# Editing a nanobody against an Actinomycetes DUF4259 domain-containing protein

Target, the DUF4259 domain-containing protein: MDKWNTGPFDNEEAAELLDDIKEGAVPLKELLPTKGHRYLESDHGALVVAMAHLAGGNLPEGISDDQVAELQTPEAKDLLRQSLEAVLADGTVSGLYTEWQQEGEAKLHEWKAKSHIDLA

Starting nanobody, numbered sequentially along the chain: QLQLVESGGGLVQAGGSMRLSCAASRNVFAPERGWHRQAPGKQRELVAKIFLKKTTYADSVKGRFTISRDNTKNTVYLQMNSLKVEDTAVYYCAAYTFKDVQYYWGQGTQVTVSS

Here is the predicted structure of the unmutated complex.
């Protein structure tokens, strides 16, 4: 996937999500996973990381809490916490993990550190 | 539950064009939509997908096929140009929802390219 740095919004999938949020064009509640994960493709993992950070209040320029309120409920945070844990776990459950691992251990660890967020 | 309905298949001569459509159930959003195909004696393969706005194509169709989506109709299209006999297959549309963490498939539409 196209990415330019290790941060939670530093990829094309996250950038497209943010644009859709600004346009009011995406029903964020429909993006929340409500079932267990078997495997997340890299595109899906990138979206999970971005949504987890929006849920945790890490809002990029041009995004307000009102626009992401559906992600900030206790229920949404619980689902995103579980999904994020899977994305960051290992390459058997996460295609995004595998992609970063192929770029080297240093980049993998940097990405994991920046992508982790406590959703209390 | 997401329901997908393909349309637009049929018989076409090599070098011709065809557009496939795939309508999805209203009130269900799928961030990923796509087209796969299965030729006689082969495994099903990805042809094209669109994830939000990002498109991906199989090498065998790049430059000839275009995927697009119309969110107001909850529909995706596959425009197929410069068709080859090798493109003959059943074409299936697919959608992936995060809500269910699974792919949904249409019933398929036959595309036959005659020389």
């Amino acid at each position: 996937m196209d990415k330019w740095n290790t941060g939670p919004f530093d990829n094309e999938e996250a950038a497209e999500l943010l644009d859709d949020i600004k346009e009011g064009a995406v029903p964020l509640k429909e993006l929340l996973p409500t079932k267990g994960h078997r495997y997340l493709e890299s595109d899906h993992g990138a979206l999970v990381v971005a949504m987890a950070h929006l849920a945790g209040g890490n809002l990029p320029e041009g995004i307000s809490d009102d626009q992401v309120a559906e992600l900030q409920t206790p229920e949404a945070k619980d689902l995103l916490r579980q999904s994020l844990e899977a994305v960051l776990a290992d390459g058997t459950v996460s295609g995004l993990y595998t992609e970063w691992q192929q770029e080297g251990e240093a980049k993998l660890h940097e990405w994991k550190a920046k992508s982790h967020i406590d959703l209390a | 539950q997401l329901q997908l309905v393909e349309s637009g298949g049929g018989l076409v001569q090599a070098g011709g064009s065809m557009r496939l459509s795939c309508a999805a159930s209203r009130n269900v959003f799928a961030p990923e939509r796509g087209w796969h195909r299965q030729a006689p004696g082969k495994q099903r393969e990805l042809v094209a997908k669109i994830f939000l706005k990002k498109t991906t194509y199989a090498d065998s169709v790049k430059g000839r096929f275009t995927i697009s989506r119309d969110n107001t109709k909850n529909t995706v299209y596959l425009q197929m140009n410069s068709l080859k006999v090798e493109d003959t297959a059943v074409y299936y549309c697919a959608a992936y929802t995060f809500k269910d963490v699974q792919y949904y498939w249409g019933q398929g539409t036959q595309v036959t390219v005659s020389s």

Every structure and binding effect described here is a computational prediction rather than a measurement.

## 1. F29P

The binder's F29, in CDR1, rests against target V26, P27, E30 and L31. With F29P, predicted affinity declines sharply from the parent, here the starting design, and the edit is dropped. The mutant cannot be placed reliably on the target, so its contacts are unknown. Proline may both remove hydrophobic packing and distort the loop.

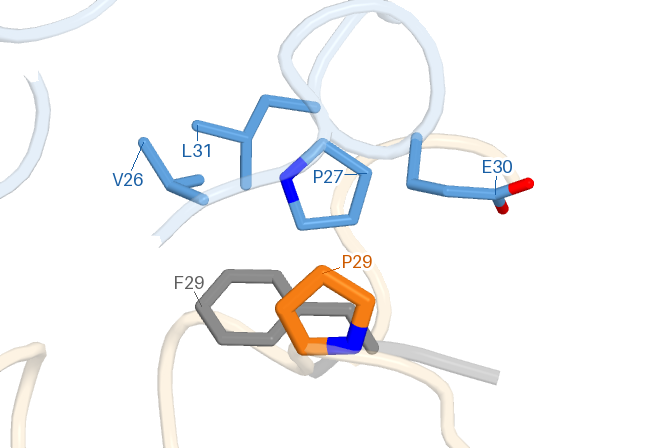
F29P beside target V26, P27, E30 and L31, with the old side chain gray, the new one orange and target residues blue. Throughout, dashed lines are the polar contacts of just the one model drawn; the text goes by what most predictions agree on, which may be fewer bonds.

## 2. E32R

In CDR1, E32 hydrogen-bonds to target H44 and lies near another negative charge, target D43. The E32R mutant is classed as affinity-enhancing in the prediction and becomes the parent. R32 forms salt bridges with target E41 and D43, while binder K49 loses its bridge to D43 and binder V101 reaches target L40. Turning repulsion into attraction probably explains the gain.

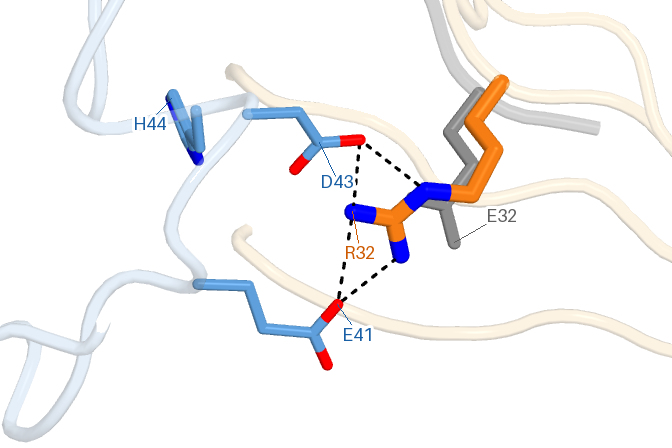
E32R with target E41, D43 and H44.

## 3. Y103W

Y103 in CDR3 only grazes target E41. Engineered into the parent, Y103W preserves predicted binding and is not kept. W103 hydrogen-bonds to E41 and neighboring binder residues engage target R38, but binder F51 leaves target D43. Added contacts need not bring a net benefit.

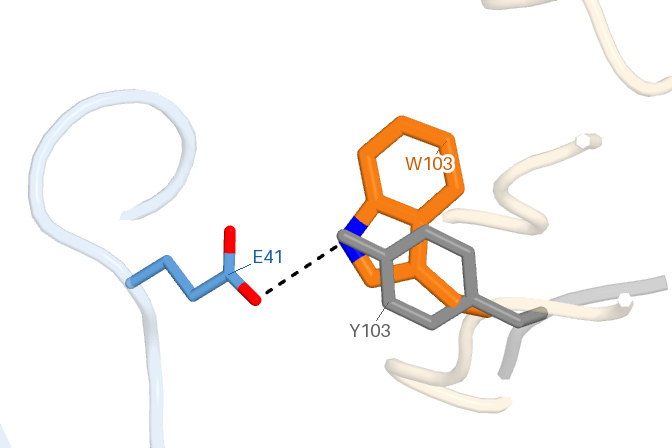
Y103W with target E41.

## 4. Y96F and V101A

Both edits fall in CDR3, where Y96 brushes target H44 and V101 lies against target H37, L40 and H44. Predicted affinity declines from the parent, and both are discarded. F96 has no stable contact, A101 keeps only H37, and binder K99 loses its hydrogen bonds to target T34. Reduced packing may loosen the loop, though this pair cannot separate the two effects.

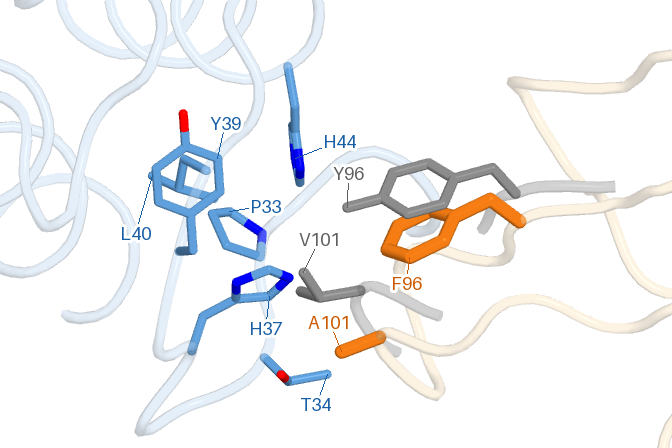
Y96F and V101A with target T34, H37, L40 and H44.

## 5. K53R and V101Y

K53 in CDR2 forms salt bridges with target D20 and E23, while V101 in CDR3 contacts target H37, L40 and H44. The prediction classes this double mutant as affinity-reducing, so the parent stays. R53 keeps both bridges. Y101 gives up L40 and hydrogen-bonds to the backbone of target T34, which loses its bond to the backbone of binder K99. The bulky ring may displace the loop, but neither edit is isolated here.

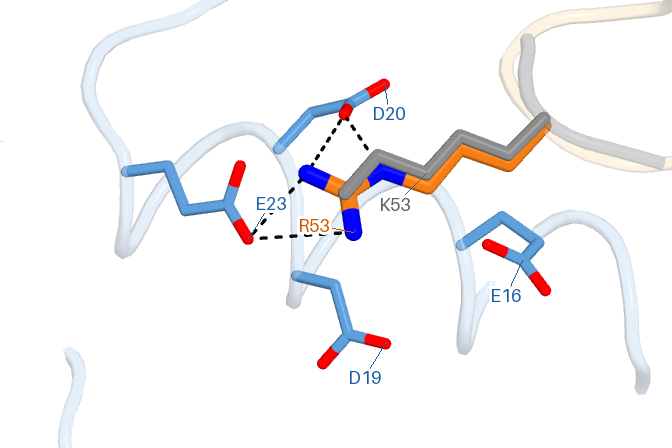
K53R with target E16, D19, D20 and E23.

## 6. V101S

This edit puts a small polar residue where the binder's V101 meets target H37, L40 and H44. Introduced alone, V101S loosens predicted binding and is rejected. S101 makes no lasting contact, suggesting that valine's methyl groups supply useful hydrophobic packing.

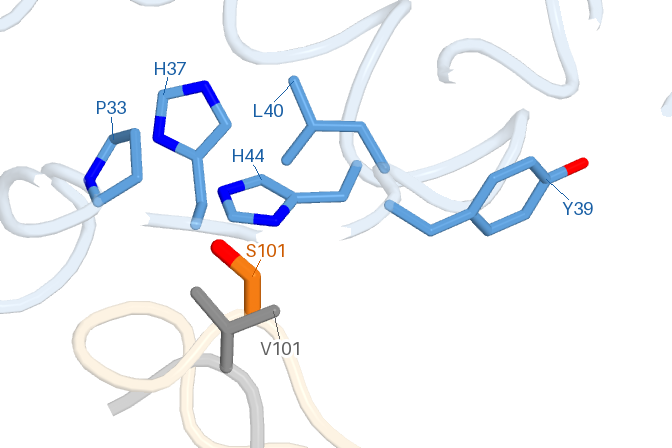
V101S with target H37, L40 and H44.

## 7. P31A and K53R

P31 in CDR1 touches target L31, and K53 in CDR2 pairs with target D20 and E23. Predicted affinity improves over the parent, and both edits are carried forward.

A31 has no stable contact, and R53 bridges to D20 while lying along E23. Nearby packing shifts: binder A30, F51 and L52 gain target E30, L31 and D20, respectively, as binder F29 releases E30 and L31. The two loops may settle into a better fit, but the credit belongs to the pair.

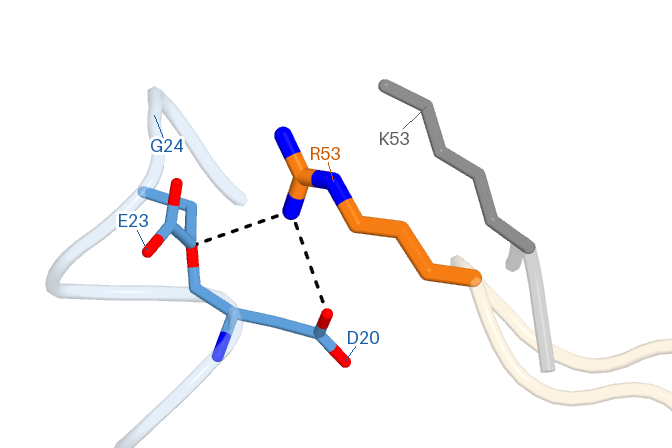
K53R with target D20, E23 and G24, with the old binder superimposed on the new pose.

## 8. F98N

F98 in CDR3 sits against target L31, H44 and L47. The F98N mutant is predicted to be strongly affinity-reducing and is dropped. N98 still touches L31 and hydrogen-bonds to H44, but it no longer reaches L47, and binder Y103 loses target E41. A small polar amide is probably a poor cover for this leucine patch.

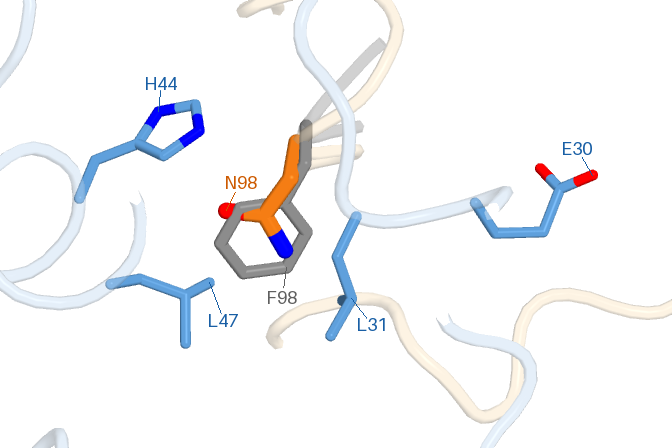
F98N with target L31, H44 and L47.

## 9. V101Y

In the current parent, V101 lies against target P33, R38 and L40. Built into this parent, V101Y greatly loosens predicted binding, so valine stays. Y101 keeps those partners and adds target H44, but binder D100 and Q102 lose their hydrogen bonds to R38. Making room for the ring seems to disturb its neighbors.

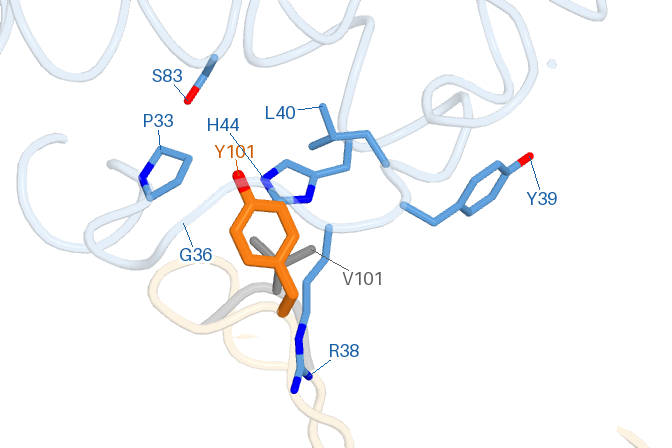
V101Y with target P33, R38, L40 and H44.

## 10. V101M

Here a longer, flexible side chain replaces the binder's valine against target P33, R38 and L40. Computed affinity declines from the parent, and the edit is set aside. M101 retains those contacts and adds target K35, so the contacts do not explain the loss. Immobilizing a flexible chain may carry a cost.

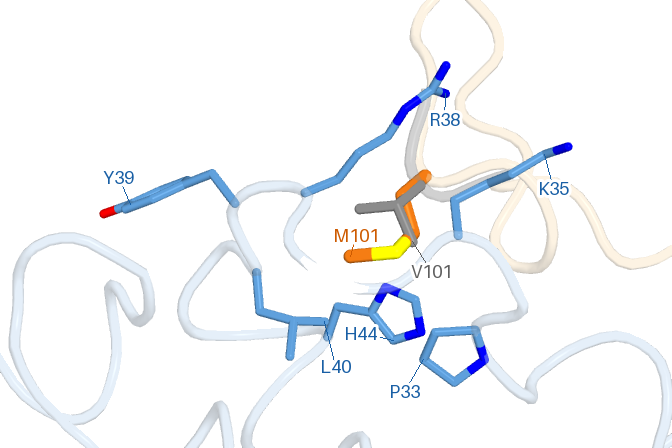
V101M with target P33, K35, R38 and L40.

## 11. K99P

K99 in CDR3 forms a salt bridge with target E30 and uses its backbone to hydrogen-bond to target T34. The K99P mutant is classed as affinity-neutral in the prediction and is not adopted. P99 loses the bridge, keeps the T34 bonds and adds a backbone bond to target K35. The positive charge appears replaceable.

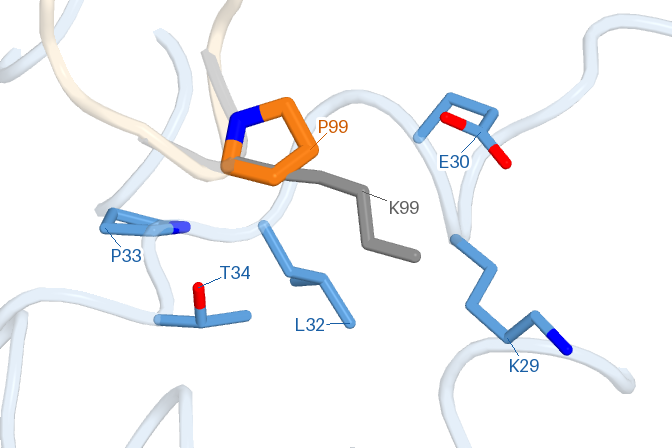
K99P with target E30, P33 and T34.

## 12. Y96L

Y96 in CDR3 now both leans on target H44 and hydrogen-bonds to it. Placed in the parent, Y96L severely weakens predicted binding and is rejected. L96 touches H44 without the hydrogen bond, binder D100 loses its bond to target R38, and binder V101 leaves target P33. Tyrosine may help position the whole loop.

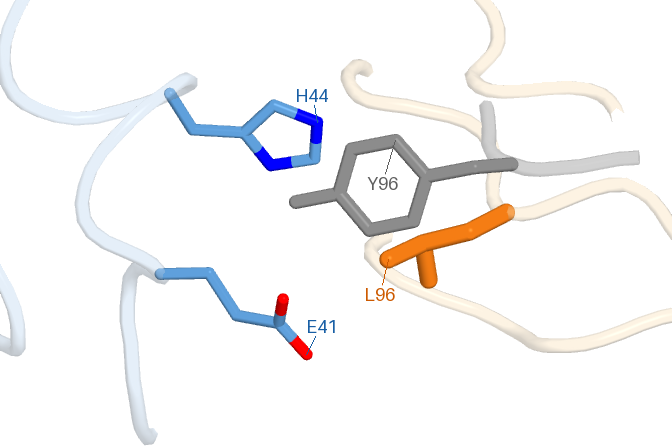
Y96L with target E41 and H44.

## 13. T56H

T56 in CDR2 has no consistent contact with the target. With T56H, predicted affinity improves over the parent, and the mutant takes its place. H56 hydrogen-bonds to target E16, while binder R53 gains interactions with target D20, G24 and A25. Histidine probably reaches an acidic partner that threonine is too short to hold.

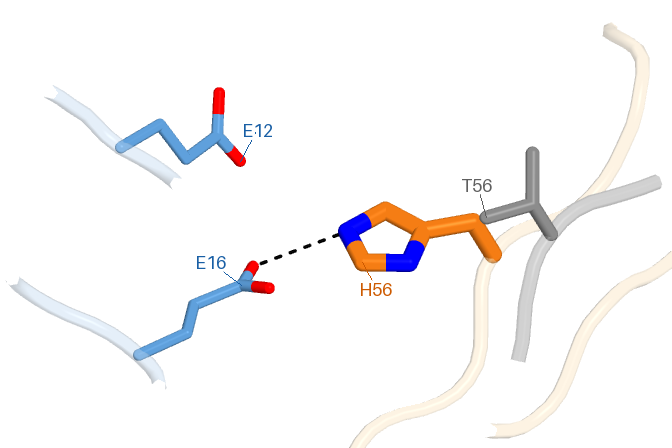
T56H with target E12 and E16.

## 14. V101L

This edit adds one carbon to the binder side chain that meets target P33, R38 and L40. The prediction classes V101L as strongly affinity-reducing, and it is dropped. L101 loses R38, and binder R53 loses its hydrogen bonds to target D20, though it gains a bridge to target E23. Alongside the serine, tyrosine and methionine results, this suggests that valine's compact, branched shape matters as well as its hydrophobicity.

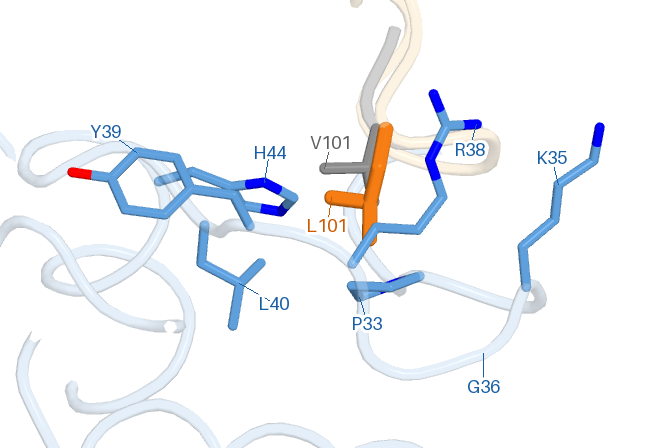
V101L with target P33, R38 and L40.

## 15. F98M

Methionine replaces the binder's ring against target L31, H44 and L47. Engineered into the parent, F98M preserves predicted binding but is not carried forward. M98 reaches the same partners. Set beside F98N, this implies that the site needs a sizable nonpolar side chain, which need not be aromatic.

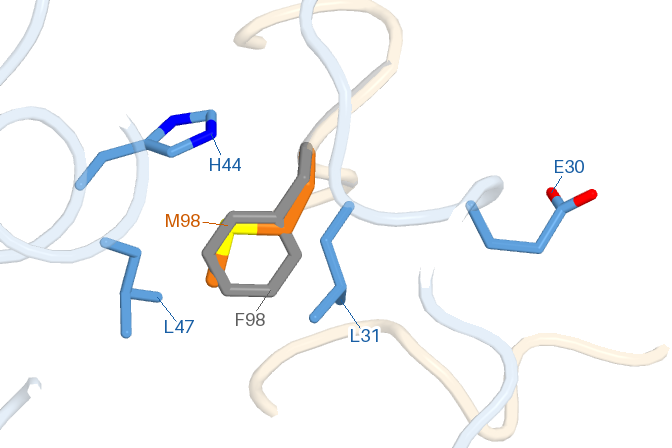
F98M with target L31, H44 and L47.

## 16. L52N

L52 in CDR2 rests on target D20 and V26. With L52N, modelled affinity declines from the parent, so leucine remains. N52 hydrogen-bonds to D20 and the backbone of target A25 but leaves V26, and binder R53 loses its hydrogen bonds to D20. The new polar bonds apparently fail to repay these losses.

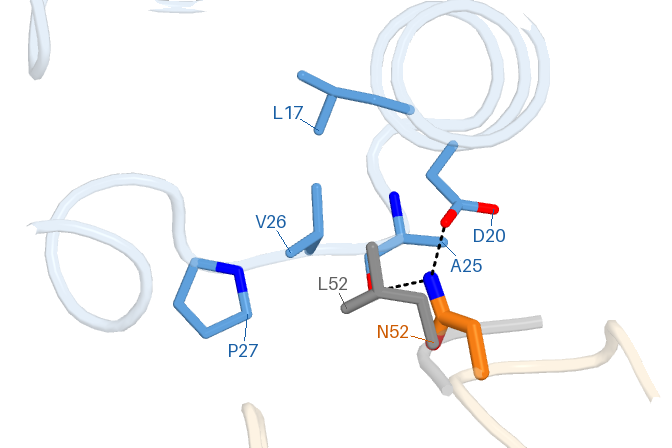
L52N with target D20, A25 and V26.

## 17. A30F

A30 in CDR1 touches target E30. The A30F mutant is predicted to be affinity-reducing and is discarded. F30 keeps E30 and adds target P27, but binder F29 loses P27 and binder L52 loses target V26. The ring probably gains its contact at its neighbors' expense.

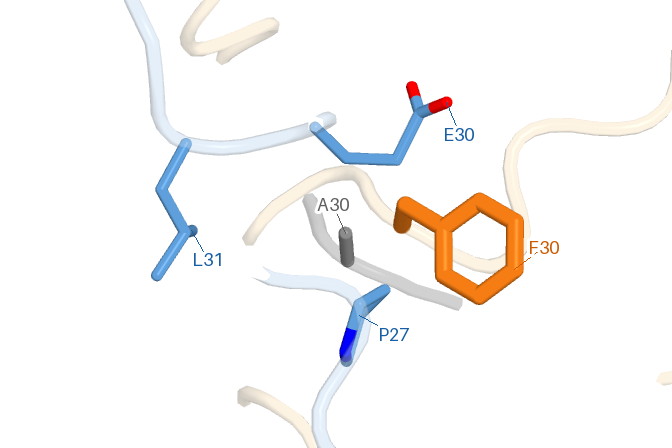
A30F with target P27, E30 and L31.

## 18. K99H and D100E

In CDR3, K99 bridges to target E30, while the backbones of K99 and D100 bond to target T34 and R38, respectively. Introduced together, K99H and D100E preserve predicted binding, and the parent is retained. H99 gives up the bridge but hydrogen-bonds to the backbones of target E30 and L32. The T34 and R38 bonds survive, which may explain the tolerance: backbone contacts can outlast a change of side chain.

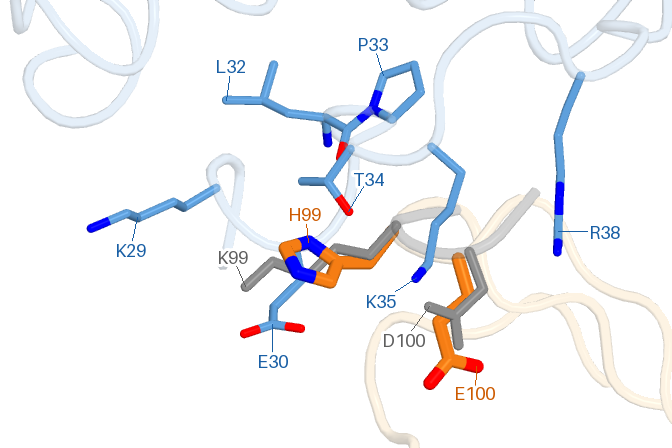
K99H and D100E with target E30, L32, T34 and R38.

## The best design and what the target favors

The best design carries P31A, E32R, K53R and T56H. It has a confidently modelled interface and is predicted to bind far better than the start.

Final sequence: QLQLVESGGGLVQAGGSMRLSCAASRNVFAARRGWHRQAPGKQRELVAKIFLRKTHYADSVKGRFTISRDNTKNTVYLQMNSLKVEDTAVYYCAAYTFKDVQYYWGQGTQVTVSS

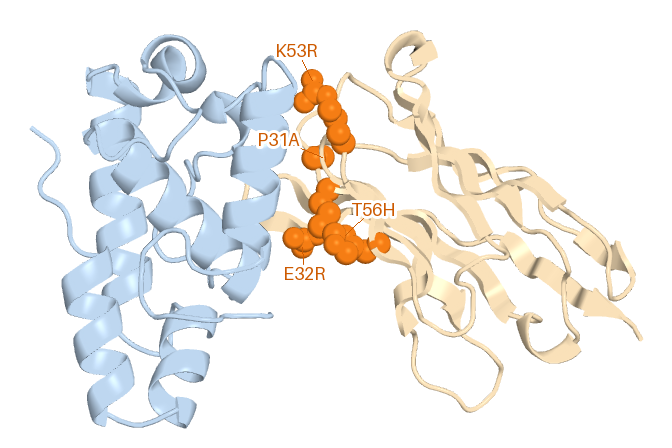
The final complex, with the target pale blue, the binder pale orange and side chains that differ from the start as orange spheres.

The predictions favor positive charges and hydrogen-bond donors facing the target's acidic helices. Binder R32 pairs with target E41 and D43, binder R53 and K54 engage target D20 and E23, and binder H56 reaches target E16. R53 is supported only in combination with A31.

They also favor well-fitted nonpolar side chains on the binder: phenylalanine or methionine at 98 over target L31 and L47, leucine at 52 against target V26, and valine at 101 against target P33, R38 and L40. Tyrosine is preferred at 96, bonded to target H44. Binder positions 99 and 100 tolerate the edits tried, which all keep their backbone bonds.

The edits to avoid, by these predictions, are an acid at binder position 32, proline at 29, a bulky ring at 30, leucine at 96, small polar residues at 52, 98 or 101, and side chains larger than valine at 101.